Researcher: The target is an ArsR family transcriptional regulator from Falsibacillus albus, possibly one domain of it, and the binder is a nanobody. Residues are counted straight along each chain as shown, not in an antibody scheme.
Target sequence: MDKIFKALADKTRRQLLDRLYQQNGQTLNELCGHLEMSRQAVTKHLYLLEEAGLIIVEWKGRTKVHYLNAEPIAQIYDRWLSKYDQHRVAVLQELKSSLEGEKDE
Starting nanobody: EVQLVESGGGLVQPGGSLRLSCAASDYTVSIDDMGWYRQAPGKGREFVAAIYSGGRTYYADSVKGRFTISRDNSKNTVYLQMNSLRAEDTAVYYCAAEALGEDSFDYWGQGTQVTVSS

A model of the two together, with the target as the first chain:
């Protein structure tokens, strides 16, 4: 858990995750093309993301390819944020009921 | 350039073990990842395992729990310990290396035959 939050605390690492969300399955060269950073710096960020479980590395043929792994984020959602979604659904249901009463006016 | 020489292949019974070795030599570039691929007769070359210079390992699903990749950076040698061998593991095994900063394995050995039969 601490590795996940530490990995997410960096702007570049969040940008890398957003790129993988938009286009999953990219090589180091493809990911570097979106950043003003050296290949070595990008490699270090990808390693930290992989150690946190936020990306998965797969070898497609002879090529190393990086994929977004949503599992750690899903764990955060299930532990922390799912309660807010249930509350928001309840609030929306109460609002709907209130508005349907007003329609009789 | 990088030259890769595999050794340790052979004939083994199902359930047996083999250890493959691959020594990298004559290199003018820094080596990042090393790994193993295999090719069964009539099939394409498939990924087996890879390891960085930093020690992180990767395995194909078909070999997880049975094969272990390791590396001796002082000798630039990568090893594949193959346990619980099955007939489907029969293939020519190729050592592969990736230069630092590259996206793919570009350097390959000549291959070593592994045959699993009773």
How does the starting design sit?

Modeller: No placement of it on the target can be trusted, so I can't say which residues touch what. Bear in mind that the structures and the binding outcomes here all come from computation, and no experiment stands behind them. ArsR proteins are typically small winged-helix DNA-binding repressors.

Researcher: The first candidate combines V29->G in CDR1, S53->W in CDR2 and E102->G in CDR3. The old contacts are unknown. Is binding lost with these edits?

Modeller: Yes, predicted binding declines, and the start remains the current lead. The new residues have no reliable contacts either. Two edits remove side chains and one adds a large aromatic, so the decline can't be pinned on any of them.

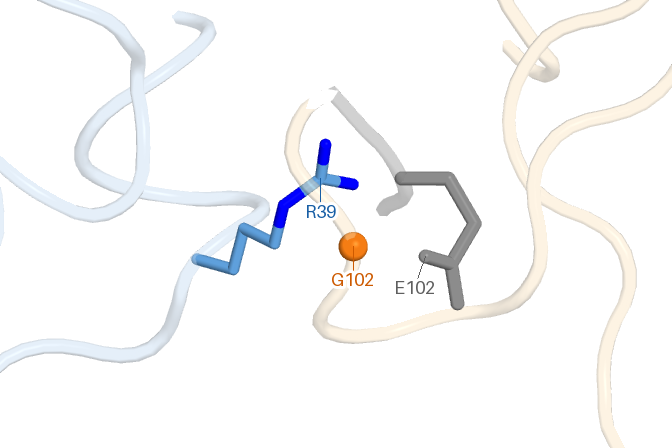
Close-up of E102->G near target R39, with the old side chain in gray, the new one in orange and the target in blue. Dashes in these pictures mark polar contacts in a single prediction; only those that persist from model to model count as bonds in the text.

Researcher: Next is a single edit, Y58->D, at the end of CDR2. Y58 has no dependable contacts in the lead. Should this be considered a gain-of-binding variant?

Modeller: No, it is predicted to lose binding, so Y58 stays. D58 can't be placed with confidence. The edit swaps a large aromatic for a small, negatively charged side chain, and losing that ring may be what hurts.

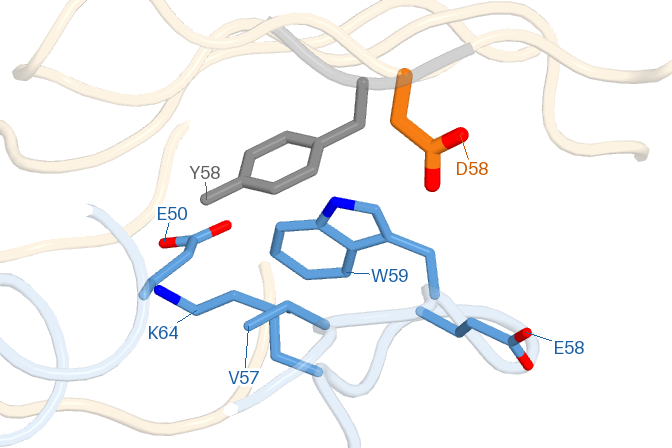
Close-up of Y58->D with target residues E50, V57, E58, W59 and K64.

Researcher: Now three together: Y52->I in CDR2, plus F105->W and D106->Y in CDR3. Again, the old contacts can't be read. What is the effect on affinity?

Modeller: Predicted affinity decreases, and none of the three is kept. The model gives no trustworthy contacts for the new residues. The set removes one aromatic, enlarges another and replaces an acid, and nothing here separates their effects.

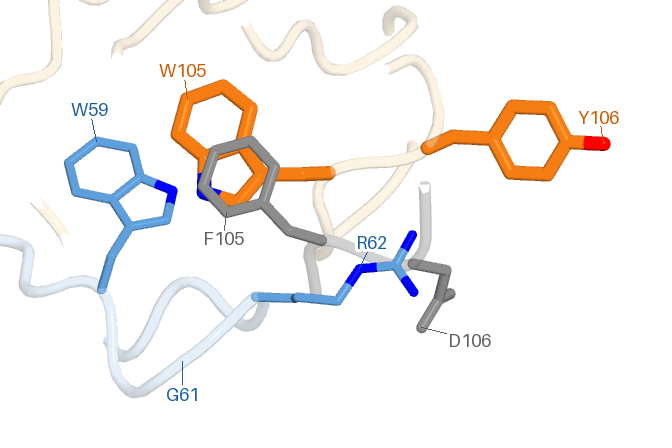
Close-up of F105->W and D106->Y with target residues W59, G61 and R62.

Researcher: The next candidate carries Y52->H and R56->S in CDR2 and F105->N in CDR3, all at positions whose contacts are still unclear. True or false: the binder no longer binds as well as the current lead?

Modeller: True, it is predicted to bind less well, and the lead is unchanged. The pose is still unreliable. Two aromatics and a positive charge give way to smaller or more polar groups, any of which could be costly.

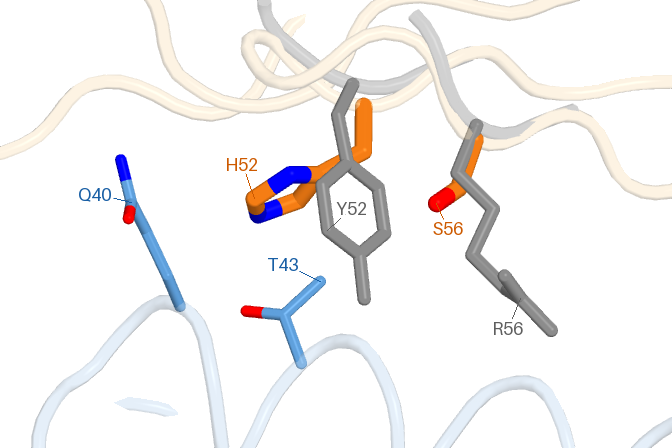
Close-up of Y52->H and R56->S with target residues Q40 and T43, the old binder laid onto the new pose.

Researcher: D103->S is next, alone, in CDR3. I can't say what D103 touches. How would the binder fare with it?

Modeller: Likely worse than the lead, by prediction, so D103 stays. S103 has no reliable contacts. Serine is polar but uncharged, so the lost negative charge may matter, though no contact confirms it.

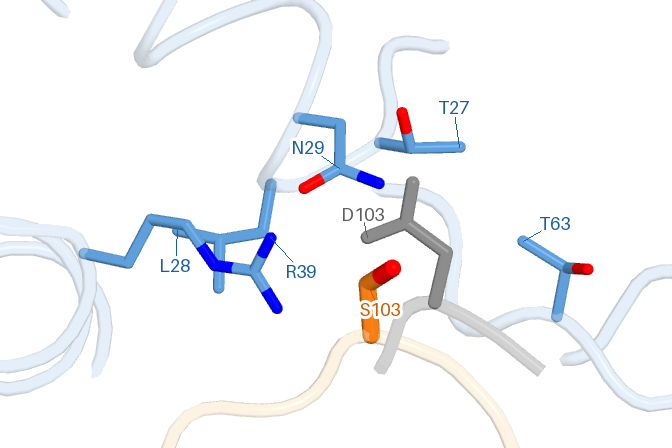
Close-up of D103->S with target residues T27, L28, N29, R39 and T63.

Researcher: Back to CDR2 with Y52->R on its own. Y52 has no clear partner in the lead. Is binding lost?

Modeller: No, it's gained, and by a large predicted margin. Y52->R becomes the current lead, now with a pose that can be read. R52 lies against target Y47 and forms a salt bridge with target E50, although target K64, also positive, is close by. The likely reason is that arginine's positive charge suits the acid on this helix.

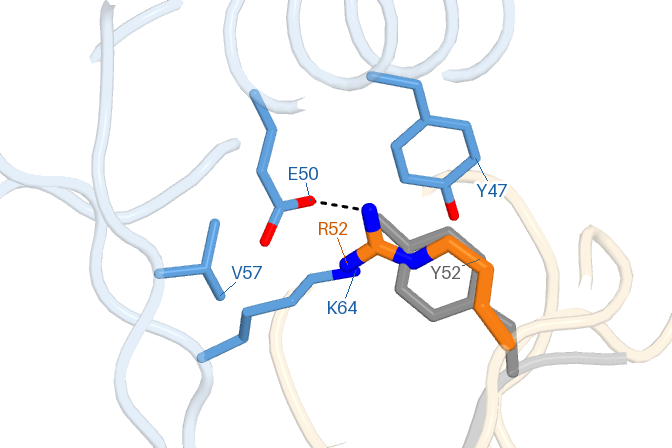
Close-up of Y52->R with target residues Y47, E50, V57 and K64.

Researcher: On that lead, take D33->R in CDR1, R56->F in CDR2 and S104->D in CDR3. D33 sits against target W59 and has a salt bridge with K64. R56 contacts E50 and is salt-bridged to it. S104 hydrogen-bonds to R62 and touches R62 and T63. Is this a gain of binding?

Modeller: No, it's a large predicted loss, and the lead stands. The readable pose disappears, so the new residues have no contacts to report. Two edits remove charges that were paired with the target, which probably contributes, but the three can't be told apart.

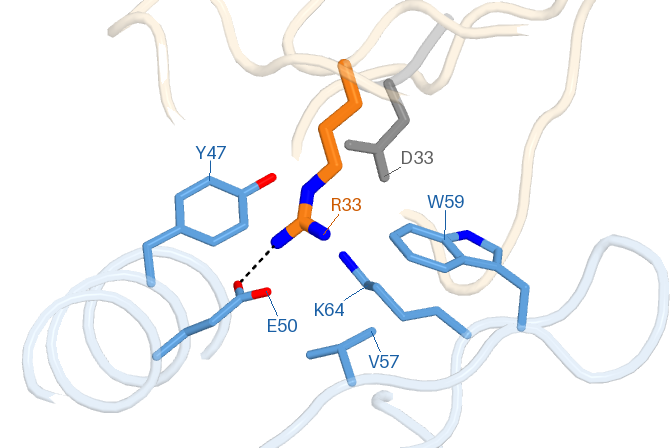
Close-up of D33->R with target residues Y47, E50, V57, W59 and K64.

Researcher: A99->P in CDR3 is a quieter edit, since A99 has no lasting contact with the target. What does it do to affinity?

Modeller: There is no discernible effect in the prediction, and the edit isn't carried forward. P99 has no steady contact either, which fits a position that doesn't meet the target directly.

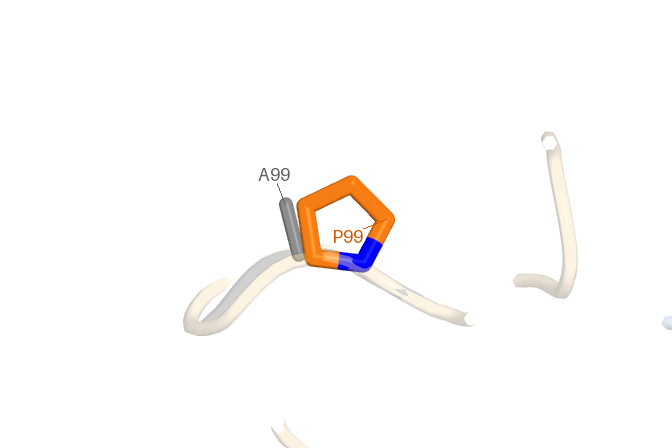
Close-up of A99->P, with no target residue near enough to be drawn.

Researcher: Now F105->S in CDR3. F105 lies against target W59, and its backbone makes hydrogen bonds to R62, one of them backbone to backbone. True or false: the binder binds less well than the lead?

Modeller: True, and the predicted drop is large. F105 stays. The pose is no longer reliable, so S105 has no contacts I can report. Serine is too small and polar to replace the aromatic surface against W59, which is the likely cause.

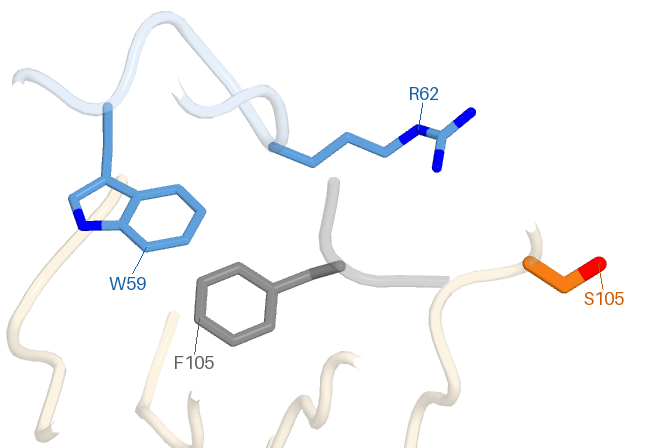
Close-up of F105->S with target residues W59 and R62, the variant laid onto the earlier design's pose.

Researcher: Another set of three: D33->H in CDR1, with L100->S and S104->F in CDR3. D33 has its W59 contact and K64 salt bridge, L100 rests on target Q40, and S104 has its hydrogen bond to R62 and contacts with R62 and T63. How would this fare?

Modeller: Likely worse than the lead, by prediction, so all three are dropped. H33 still touches W59 and K64 but without the salt bridge, S100 has no steady contact, and F104 keeps R62 and T63 but not the hydrogen bond. F105 gains contact with R62, while R52 loses its salt bridge with E50, E98 loses one with K64, and D32 leaves Y47. Lost charge pairing is a plausible reason, though no single edit can be blamed.

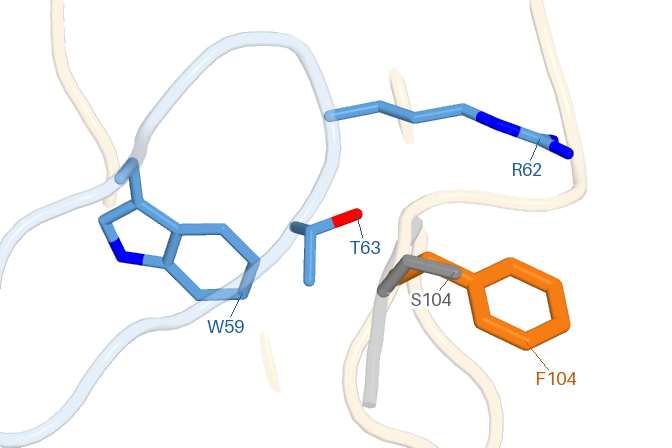
Close-up of S104->F with target residues W59, R62 and T63.

Researcher: S104->N tests that CDR3 position alone, starting from the same S104 contacts. Is binding lost?

Modeller: No, it's preserved in the prediction, with no gain to justify carrying it forward. N104 still touches R62 but now hydrogen-bonds to T63 instead, and D32 loses its contact with Y47. Asparagine is also small, polar and uncharged, so one hydrogen bond may simply stand in for the other.

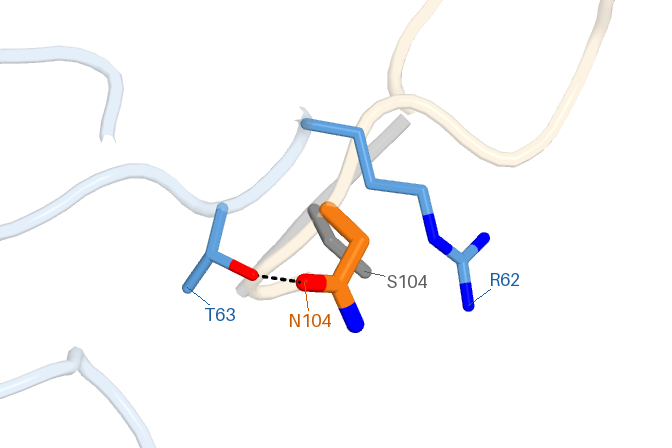
Close-up of S104->N with target residues R62 and T63.

Researcher: This candidate brings together S30->I in CDR1 and A99->P and E102->G in CDR3. S30 and A99 have no steady target contact, while E102 forms a salt bridge with target R39. Does it gain binding?

Modeller: Yes, it is predicted to gain binding, and all three edits join Y52->R in the current lead. I30 and P99 still have no steady contact, and G102 only grazes L28, R39 and K64. E98 now touches K64, while D103 gives up contact with L28. The contacts don't explain the gain: a salt bridge is lost, and the edits weren't separated. A99->P alone was neutral on the earlier lead.

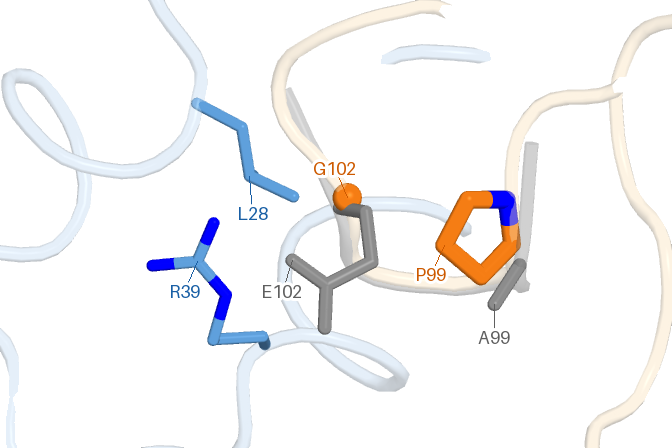
Close-up of E102->G and A99->P with target residues L28 and R39.

Researcher: On this new lead, E98->K reverses a charge in CDR3. E98 hydrogen-bonds to target W59, and it touches K64 and forms a salt bridge with it. What happens to affinity?

Modeller: Predicted affinity increases, and E98->K is carried forward. K98 sits against W59, and the K64 salt bridge is gone. Elsewhere, R52 gains a salt bridge with E51, F105 gains contact with R62, and S104 trades contact with T63 for a hydrogen bond to it. D103 loses a salt bridge with R39. The gains around K98 may outweigh the lost pairing, but the contacts give only a partial explanation.

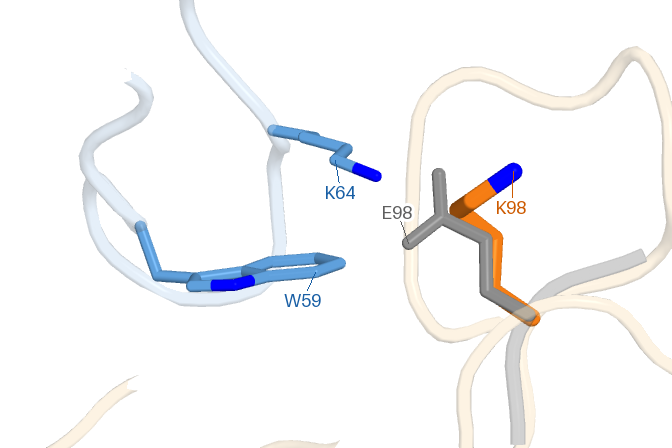
Close-up of E98->K with target residues W59 and K64.

Researcher: F105->Y keeps an aromatic ring in CDR3. F105 now lies against both W59 and R62, with its backbone hydrogen bonds to R62 in place. True or false: it binds less well than the lead?

Modeller: True, by prediction, so F105 stays. Y105 keeps both neighbours and the backbone-to-backbone hydrogen bond, but loses the other one made by its backbone. The added hydroxyl may fit poorly where plain phenylalanine sits.

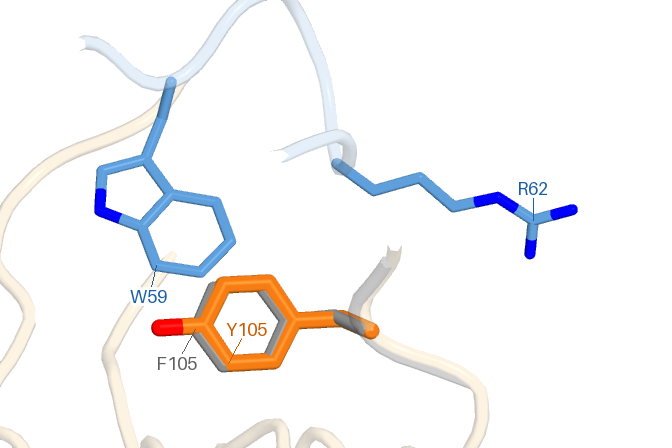
Close-up of F105->Y with target residues W59 and R62.

Researcher: Y58->E returns to the end of CDR2. Y58 hydrogen-bonds to target E50 and lies against E50, V57 and W59. How would the binder fare?

Modeller: Likely worse than the lead, by prediction, and Y58 stays. E58 still touches W59, but its negative charge is now close to that of E50. R52 also loses its salt bridge with E51, though S104 regains contact with T63. Repulsion between the acids, together with the lost ring, is the likely reason.

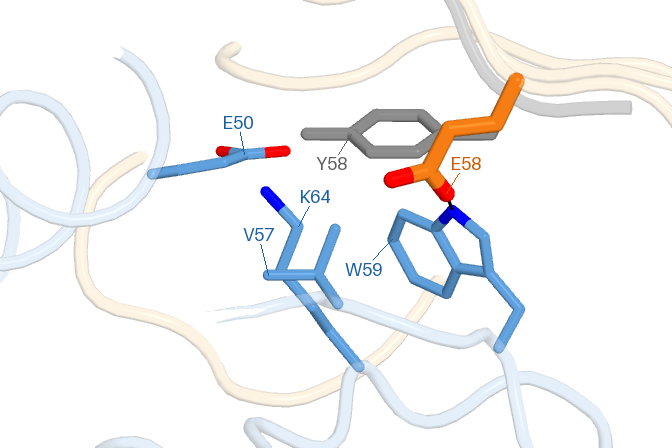
Close-up of Y58->E with target residues E50, V57, W59 and K64.

Researcher: Last, R52->M in CDR2. R52 sits against Y47 and is salt-bridged to E50 and E51, with K64's like charge nearby. Is binding lost?

Modeller: Yes, predicted binding declines, and R52 stays. M52 touches Y47 and E50 but can't form either salt bridge, and R56 loses its own with E51. Methionine offers bulk without charge, which seems not to be enough beside two acids.

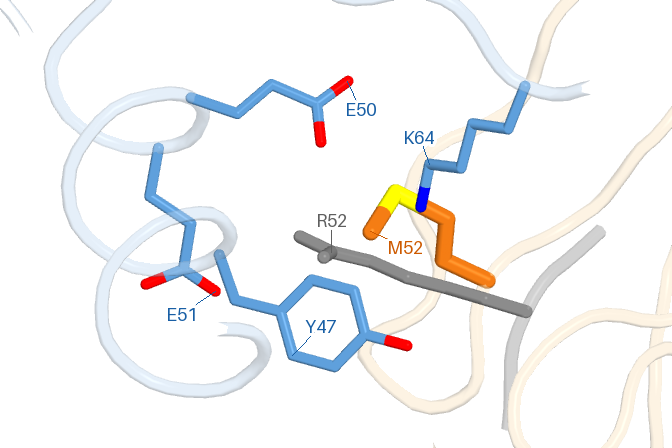
Close-up of R52->M with target residues Y47, E50, E51 and K64.

Researcher: So which design finishes best?

Modeller: The one carrying Y52->R, S30->I, A99->P, E102->G and E98->K. It is predicted to bind far better than the start, in a confident pose.
Final nanobody: EVQLVESGGGLVQPGGSLRLSCAASDYTVIIDDMGWYRQAPGKGREFVAAIRSGGRTYYADSVKGRFTISRDNSKNTVYLQMNSLRAEDTAVYYCAAKPLGGDSFDYWGQGTQVTVSS

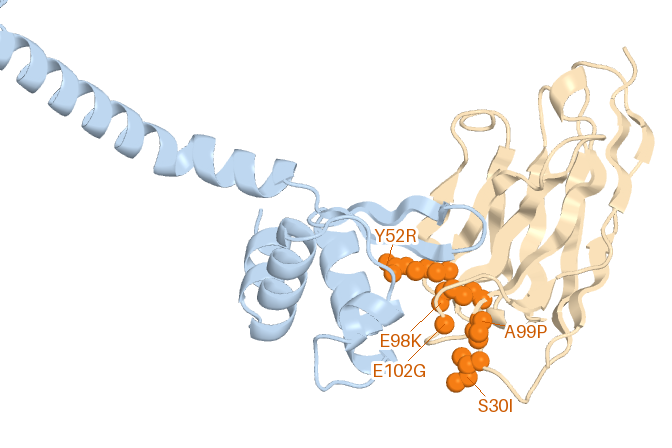
The whole final complex, target in pale blue and binder in pale orange, with the side chains that differ from the start as orange spheres.

Researcher: What does this target want from a binder?

Modeller: The predictions favor positive charge facing the acids E50 and E51. Arginine at 52 is the clearest case, since methionine there was worse; R56 also pairs with both acids, but was only changed alongside other residues. Position 58 favors tyrosine, which reaches E50, V57 and W59, and both acids tried there did worse.

Around W59 and R62, position 105 favors phenylalanine. Serine and tyrosine each fell short alone, as did tryptophan and asparagine within larger sets. Position 104 tolerates a small polar residue, serine or asparagine. D33 pairs with K64 beside W59, and D106 pairs with R62; keeping both acids looks sensible, though neither was tested alone. D103 bonds with the T27 to N29 loop and K64's backbone, and serine there did worse, though before the pose could be read.

Lysine at 98 is favored against W59, even at the cost of a salt bridge. The benefit of I30, P99 and G102 belongs to the set, not to any one of them. What to avoid is an acid at 58, a small polar residue at 105, or an uncharged one at 52.